# Reading the interface between a minibinder and an SGNH hydrolase

The surface this binder covers is a mixture of helices and loops, where aromatic and aliphatic side chains lie among polar and charged ones. It belongs to an SGNH hydrolase-type esterase domain-containing protein from Pseudomonadota, and the 66-residue minibinder meets it with two helices. All structures and binding effects described here are computed predictions, not measurements.

Target sequence: MQNNTNPTRRRFLHYSMAIAALPLITACSDDPIGIKIAPNSTVIALGDSLTYGYGADKNQAYPAVLAQKTGWQIHNAGINGDTSSGVLTRLDSIIAQKPSLVLLGIGGNDVLQRINPNTTKHNITQIVQTLKAKNIAVVLIAEPHFSASALFGSASDNPIYQEIAKAEQVILFKKSDGGWSDILSDKKLKSDQIHANATGYAKFAENFYQFLQKHKMI

Starting binder sequence: DEEKRIDFQRQLKMKLLIFDFYADLLAQLIANGSSQPDIQIMADMVEIQKEDIIDLKLKYFFGITR

Each mutant is made from the best design so far and compared with it, beginning with the starting binder.

## D52G

Binder D52, on helix 2, lies close to another negative charge, target D192. What does D52G do to the strength of the complex?

Prediction: Nothing notable, and the starting design stays. G52 makes no steady contact with the target, while binder D7 gains a hydrogen bond to target Y52. The repulsion may cost little, or glycine's poor helix propensity may offset the relief.

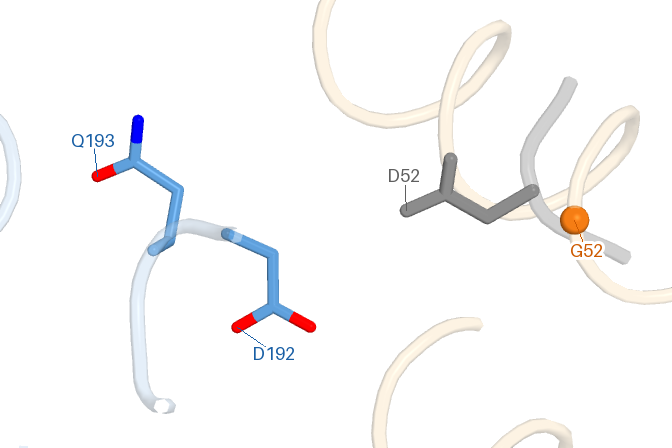
D52G near target D192 and Q193, with the old residue in gray, the new one in orange and the target's residues in blue. The close-ups each come from a single predicted structure, whose polar contacts are dashed; the text goes by what most predictions agree on, which may be fewer bonds.

## D52K

Lysine puts a positive charge where binder D52 approaches target D192. If I introduce D52K, does binding go down?

Prediction: Yes, modelled binding drops, so D52 stays. A salt bridge might seem likely, but the mutant has no reliably predicted placement on the target, so contacts cannot explain the loss.

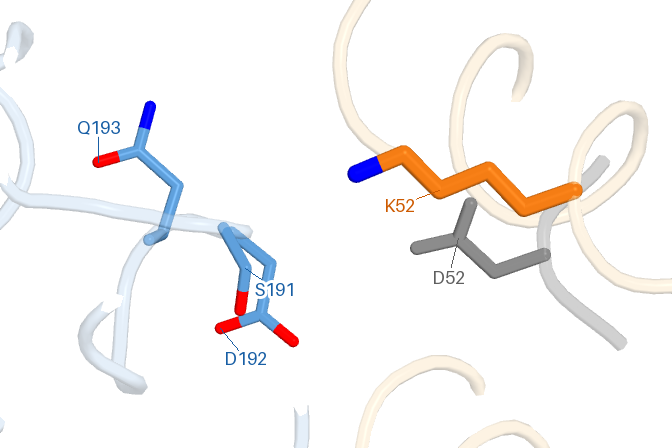
D52K with target S191, D192 and Q193.

## D7Y

On helix 1, binder D7 only grazes target Y52 and N80. After the D7Y mutation, is binding to the target weaker?

Prediction: Yes, it is expected to fall, and D7 is kept. How this mutant sits on the target is uncertain, which leaves the cause open.

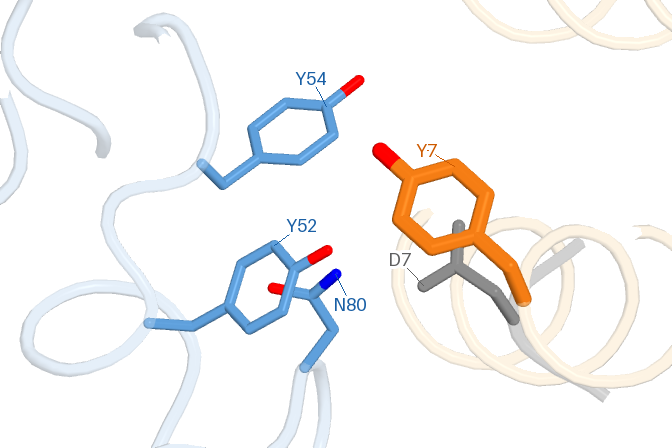
D7Y laid onto the earlier design's pose, with target Y52, Y54 and N80.

## D52R

Arginine replaces binder D52, the acidic neighbor of target D192, with a long, positively charged side chain. What does D52R do to the strength of the complex?

Prediction: It weakens it, and the mutation is dropped. Again no dependable bound arrangement emerges. Since glycine is tolerated while lysine and arginine are not, long basic side chains appear to suit this position poorly.

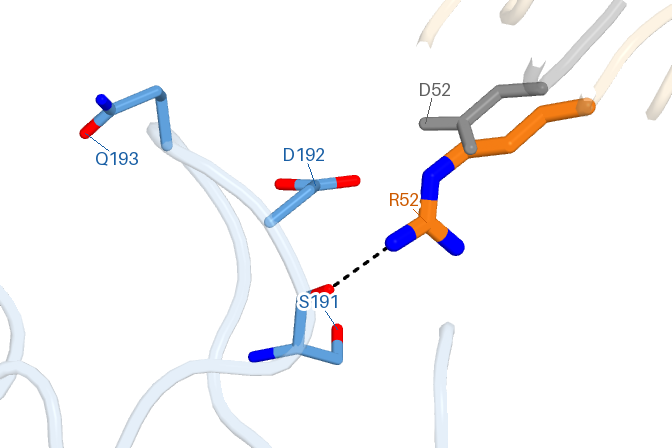
D52R beside target S191, D192 and Q193.

## I41R

Binder I41, on helix 2, rests against target F152. If I introduce I41R, does binding go down?

Prediction: No, computed binding rises sharply, and this mutant becomes the best design so far. R41 still lies against F152 and adds a hydrogen bond to its backbone. Elsewhere, binder M14, L29 and M45 gain contacts with target N80, A148 and F152, respectively. Arginine probably fits because its hydrocarbon stem preserves the packing while its tip donates a hydrogen bond.

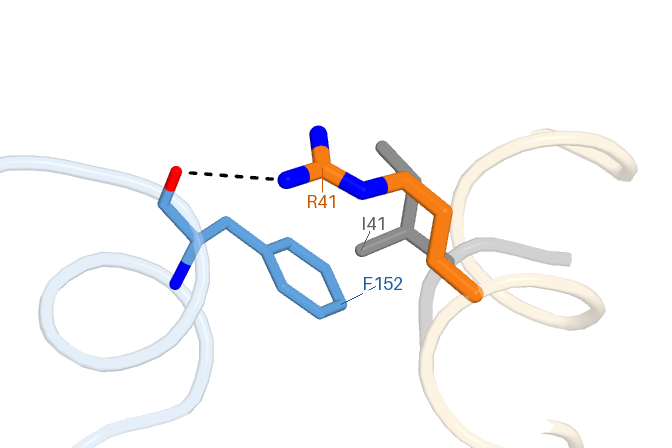
I41R and target F152.

## Y22D

The ring of binder Y22, on helix 1, sits against target L151. After the Y22D mutation, is binding weaker?

Prediction: Yes, it goes down, so Y22 remains. D22 and binder Q49 form hydrogen bonds to target Q193, and binder L25 settles against target A148. However, the L151 contact goes, binder M14 loses target N80 and G81, and binder K15 loses its packing against target Y54. The new polar bonds apparently cannot repay the lost packing.

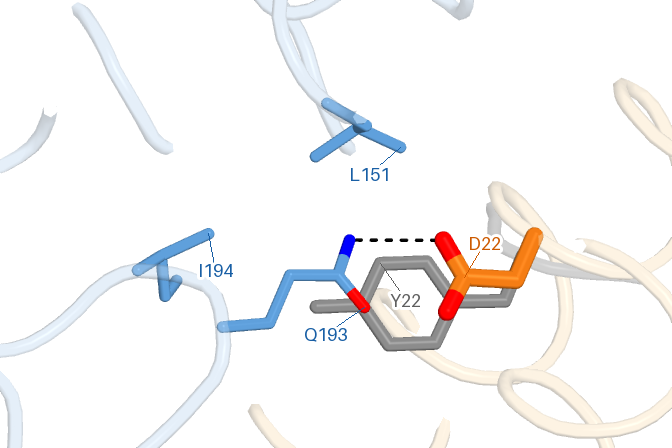
Y22D among target L151, Q193 and I194.

## L29Y

Binder L29, on helix 1, nestles against target A148 and F152. What does L29Y do to the strength of the complex?

Prediction: It weakens it, and leucine is retained. Y29 only brushes those two residues, and binder M14, K15 and F21 lose packing against target N80, Y54 and V111, respectively. The larger, rigid side chain probably fits this nonpolar spot less well.

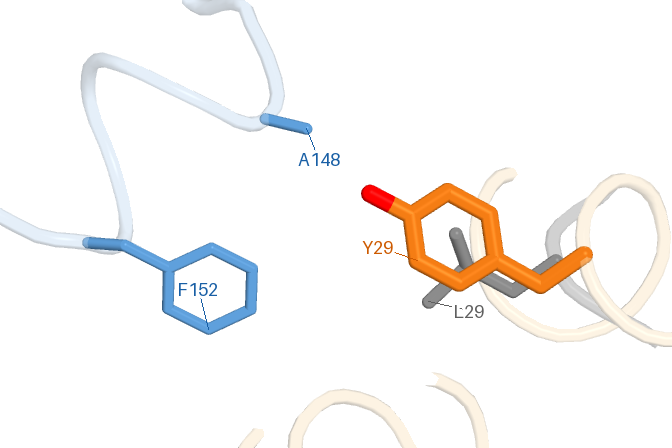
L29Y with target A148 and F152.

## I18A

Binder I18, on helix 1, contacts target L112 and I194. If I introduce I18A, does binding go down?

Prediction: No, it holds about steady, and the best design so far keeps I18. A18 scarcely reaches either residue, and binder M14 and K15 lose packing against target N80 and Y54. This suggests that isoleucine's contacts add little, or that alanine's preference for helices compensates.

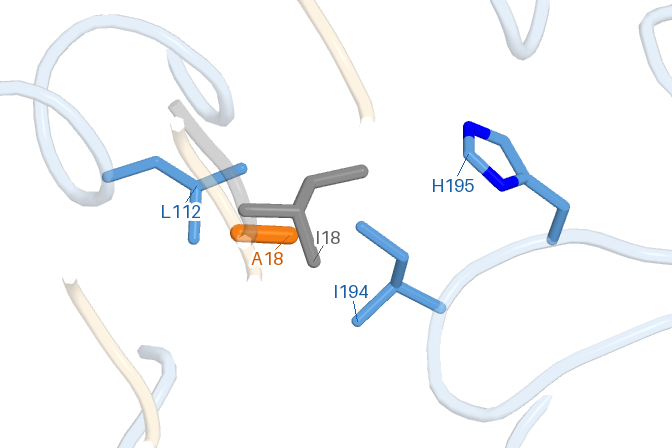
I18A near target L112, I194 and H195.

## L25F

On helix 1, binder L25 makes only glancing contact with target S147, A148 and L151. After the L25F mutation, is binding weaker?

Prediction: Yes, modelled binding falls steeply, and L25 stays. F25 does press against A148 and L151, but binder L29 loses target A148 and binder M14 loses target N80. The ring may act as a wedge, making its own contacts while disturbing the fit around it.

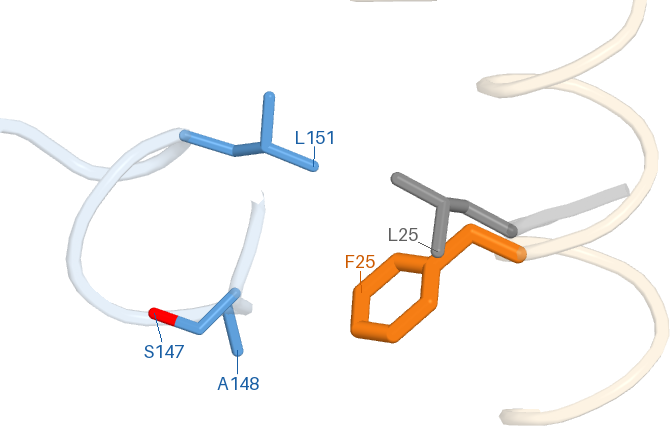
L25F beside target S147, A148 and L151.

## M45F

Binder M45, on helix 2, touches target L151, F152 and Q193. What does M45F do to the strength of the complex?

Prediction: It weakens it, so methionine is kept. F45 holds L151 and Q193 but loses F152, although binder M42 gains packing against target A148 and L151. A rigid ring probably follows this surface less closely than a flexible chain does.

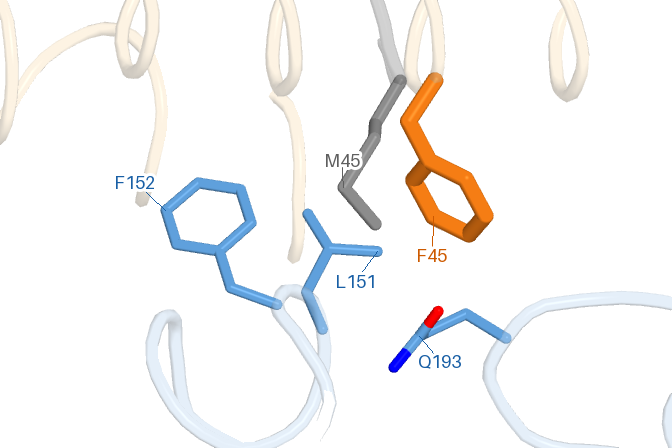
M45F with target L151, F152 and Q193.

## F21D

Binder F21, on helix 1, lies against a hydrophobic patch of target V111, L112 and F146. If I introduce F21D, does binding go down?

Prediction: Yes, it drops, and F21 remains. D21 forms a salt bridge with target R114, touches target A148 and hydrogen-bonds to its backbone. Binder D7 gains a hydrogen bond to target N80, and binder K15 a salt bridge with target D192. Meanwhile, binder M14 loses target Y54 and N80, and binder L29 loses A148. Giving up the hydrophobic patch likely costs more than these polar links return, since they must compete with water.

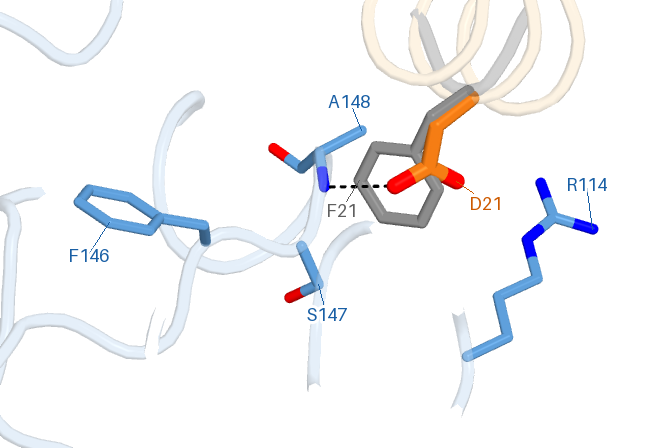
F21D with target R114, F146, S147 and A148, the old binder laid onto the new pose.

## M45I

The unbranched side chain of binder M45 spans target L151, F152 and Q193. After the M45I mutation, is binding weaker?

Prediction: Yes, it goes down, and the mutation is set aside. I45 keeps only Q193, and binder L29 loses target A148. Both isoleucine and phenylalanine miss F152, suggesting that this position needs methionine's reach and flexibility as well as its hydrophobicity.

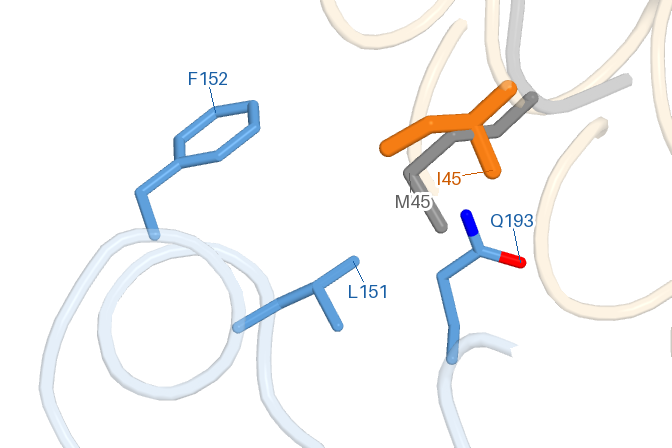
M45I near target L151, F152 and Q193.

## D38Y

Binder D38, on helix 2, leans on target F152. What does D38Y do to the strength of the complex?

Prediction: It weakens it, so D38 stays. Y38 also touches F152, binder M42 gains target A148, and binder K15 loses packing against target Y54. These small shifts do not clearly explain the result.

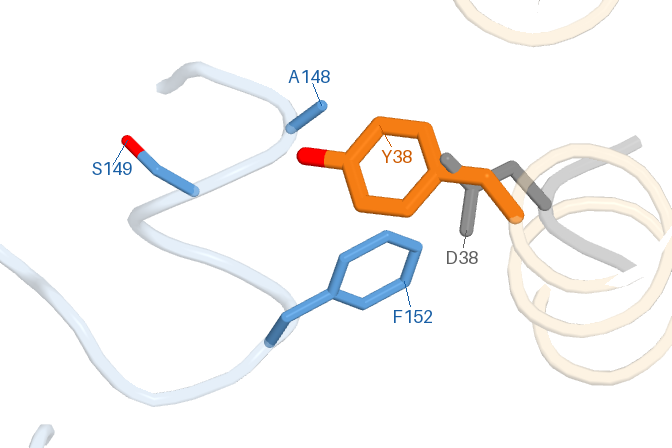
D38Y with target A148, S149 and F152.

## R41E

Binder R41 lies against target F152 and hydrogen-bonds to its backbone. If I introduce R41E, does binding go down?

Prediction: Yes, it drops, and R41 is retained. E41 keeps the packing but not the hydrogen bond, and binder M14 and L29 lose target N80 and A148. Neither a glutamate nor an isoleucine side chain normally donates to a backbone carbonyl, which may be why both trail arginine.

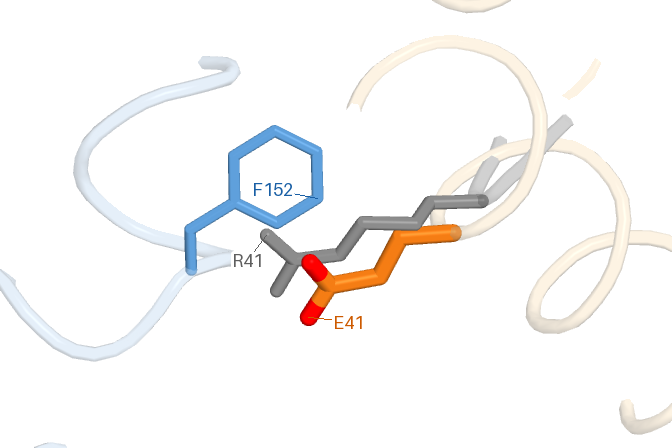
R41E and target F152.

## L17W

Binder L17, on helix 1, rests on target Q113. After the L17W mutation, is binding weaker?

Prediction: No, computed binding goes up by a large margin, and the mutation is carried forward. W17 rests on the same Q113, with no new partners. Its broad ring may cover the glutamine more fully, but the contacts alone do not account for the gain.

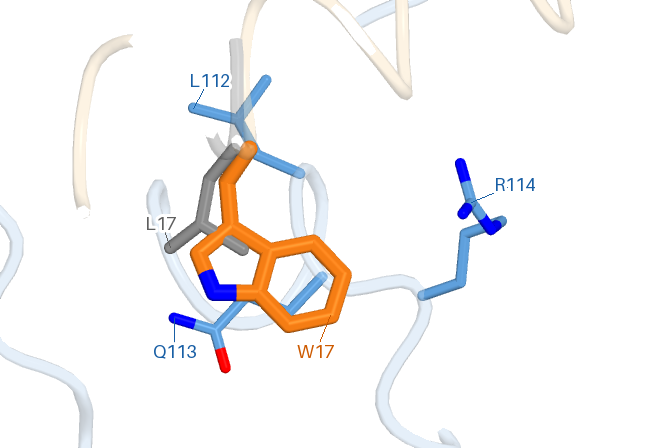
L17W beside target L112, Q113 and R114.

## The design with I41R and L17W

The best design overall carries I41R and L17W. It is predicted to bind far better than the starting binder, and its interface is modelled with confidence.

Final binder sequence: DEEKRIDFQRQLKMKLWIFDFYADLLAQLIANGSSQPDIQRMADMVEIQKEDIIDLKLKYFFGITR

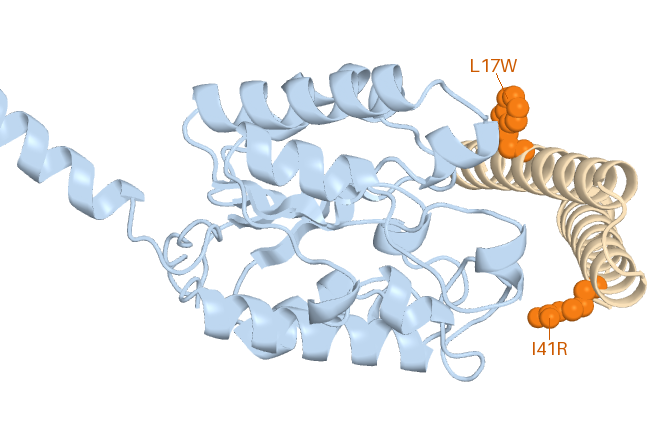
The whole final complex, with the target in pale blue, the binder in pale orange and the side chains from I41R and L17W as orange spheres.

## What this target wants from a binder

The predictions favor close packing around target L151 and F152, supplied by binder Y22, L29, D38, R41, M42 and M45. Of the residues tried, position 41 does best with arginine, which both packs and donates a hydrogen bond. Position 45 prefers flexible methionine, 22 an aromatic ring, and 25 and 29 leucine.

Along helix 1, they favor tryptophan at 17 against target Q113 and phenylalanine at 21 against target V111, L112 and F146. Binder M14 and K15 against target Y54, and the salt bridge from binder D20 to target R114, also belong to the modelled interface, though no mutant tests them. Alanine at 18 and glycine at 52 are tolerated without predicted gain.

The predictions argue against the aromatic replacements tried at binder positions 7, 29, 38, 45 and especially 25. They also disfavor acidic residues at 21, 22 and 41, and lysine or arginine at 52, despite the negative charge on the target nearby.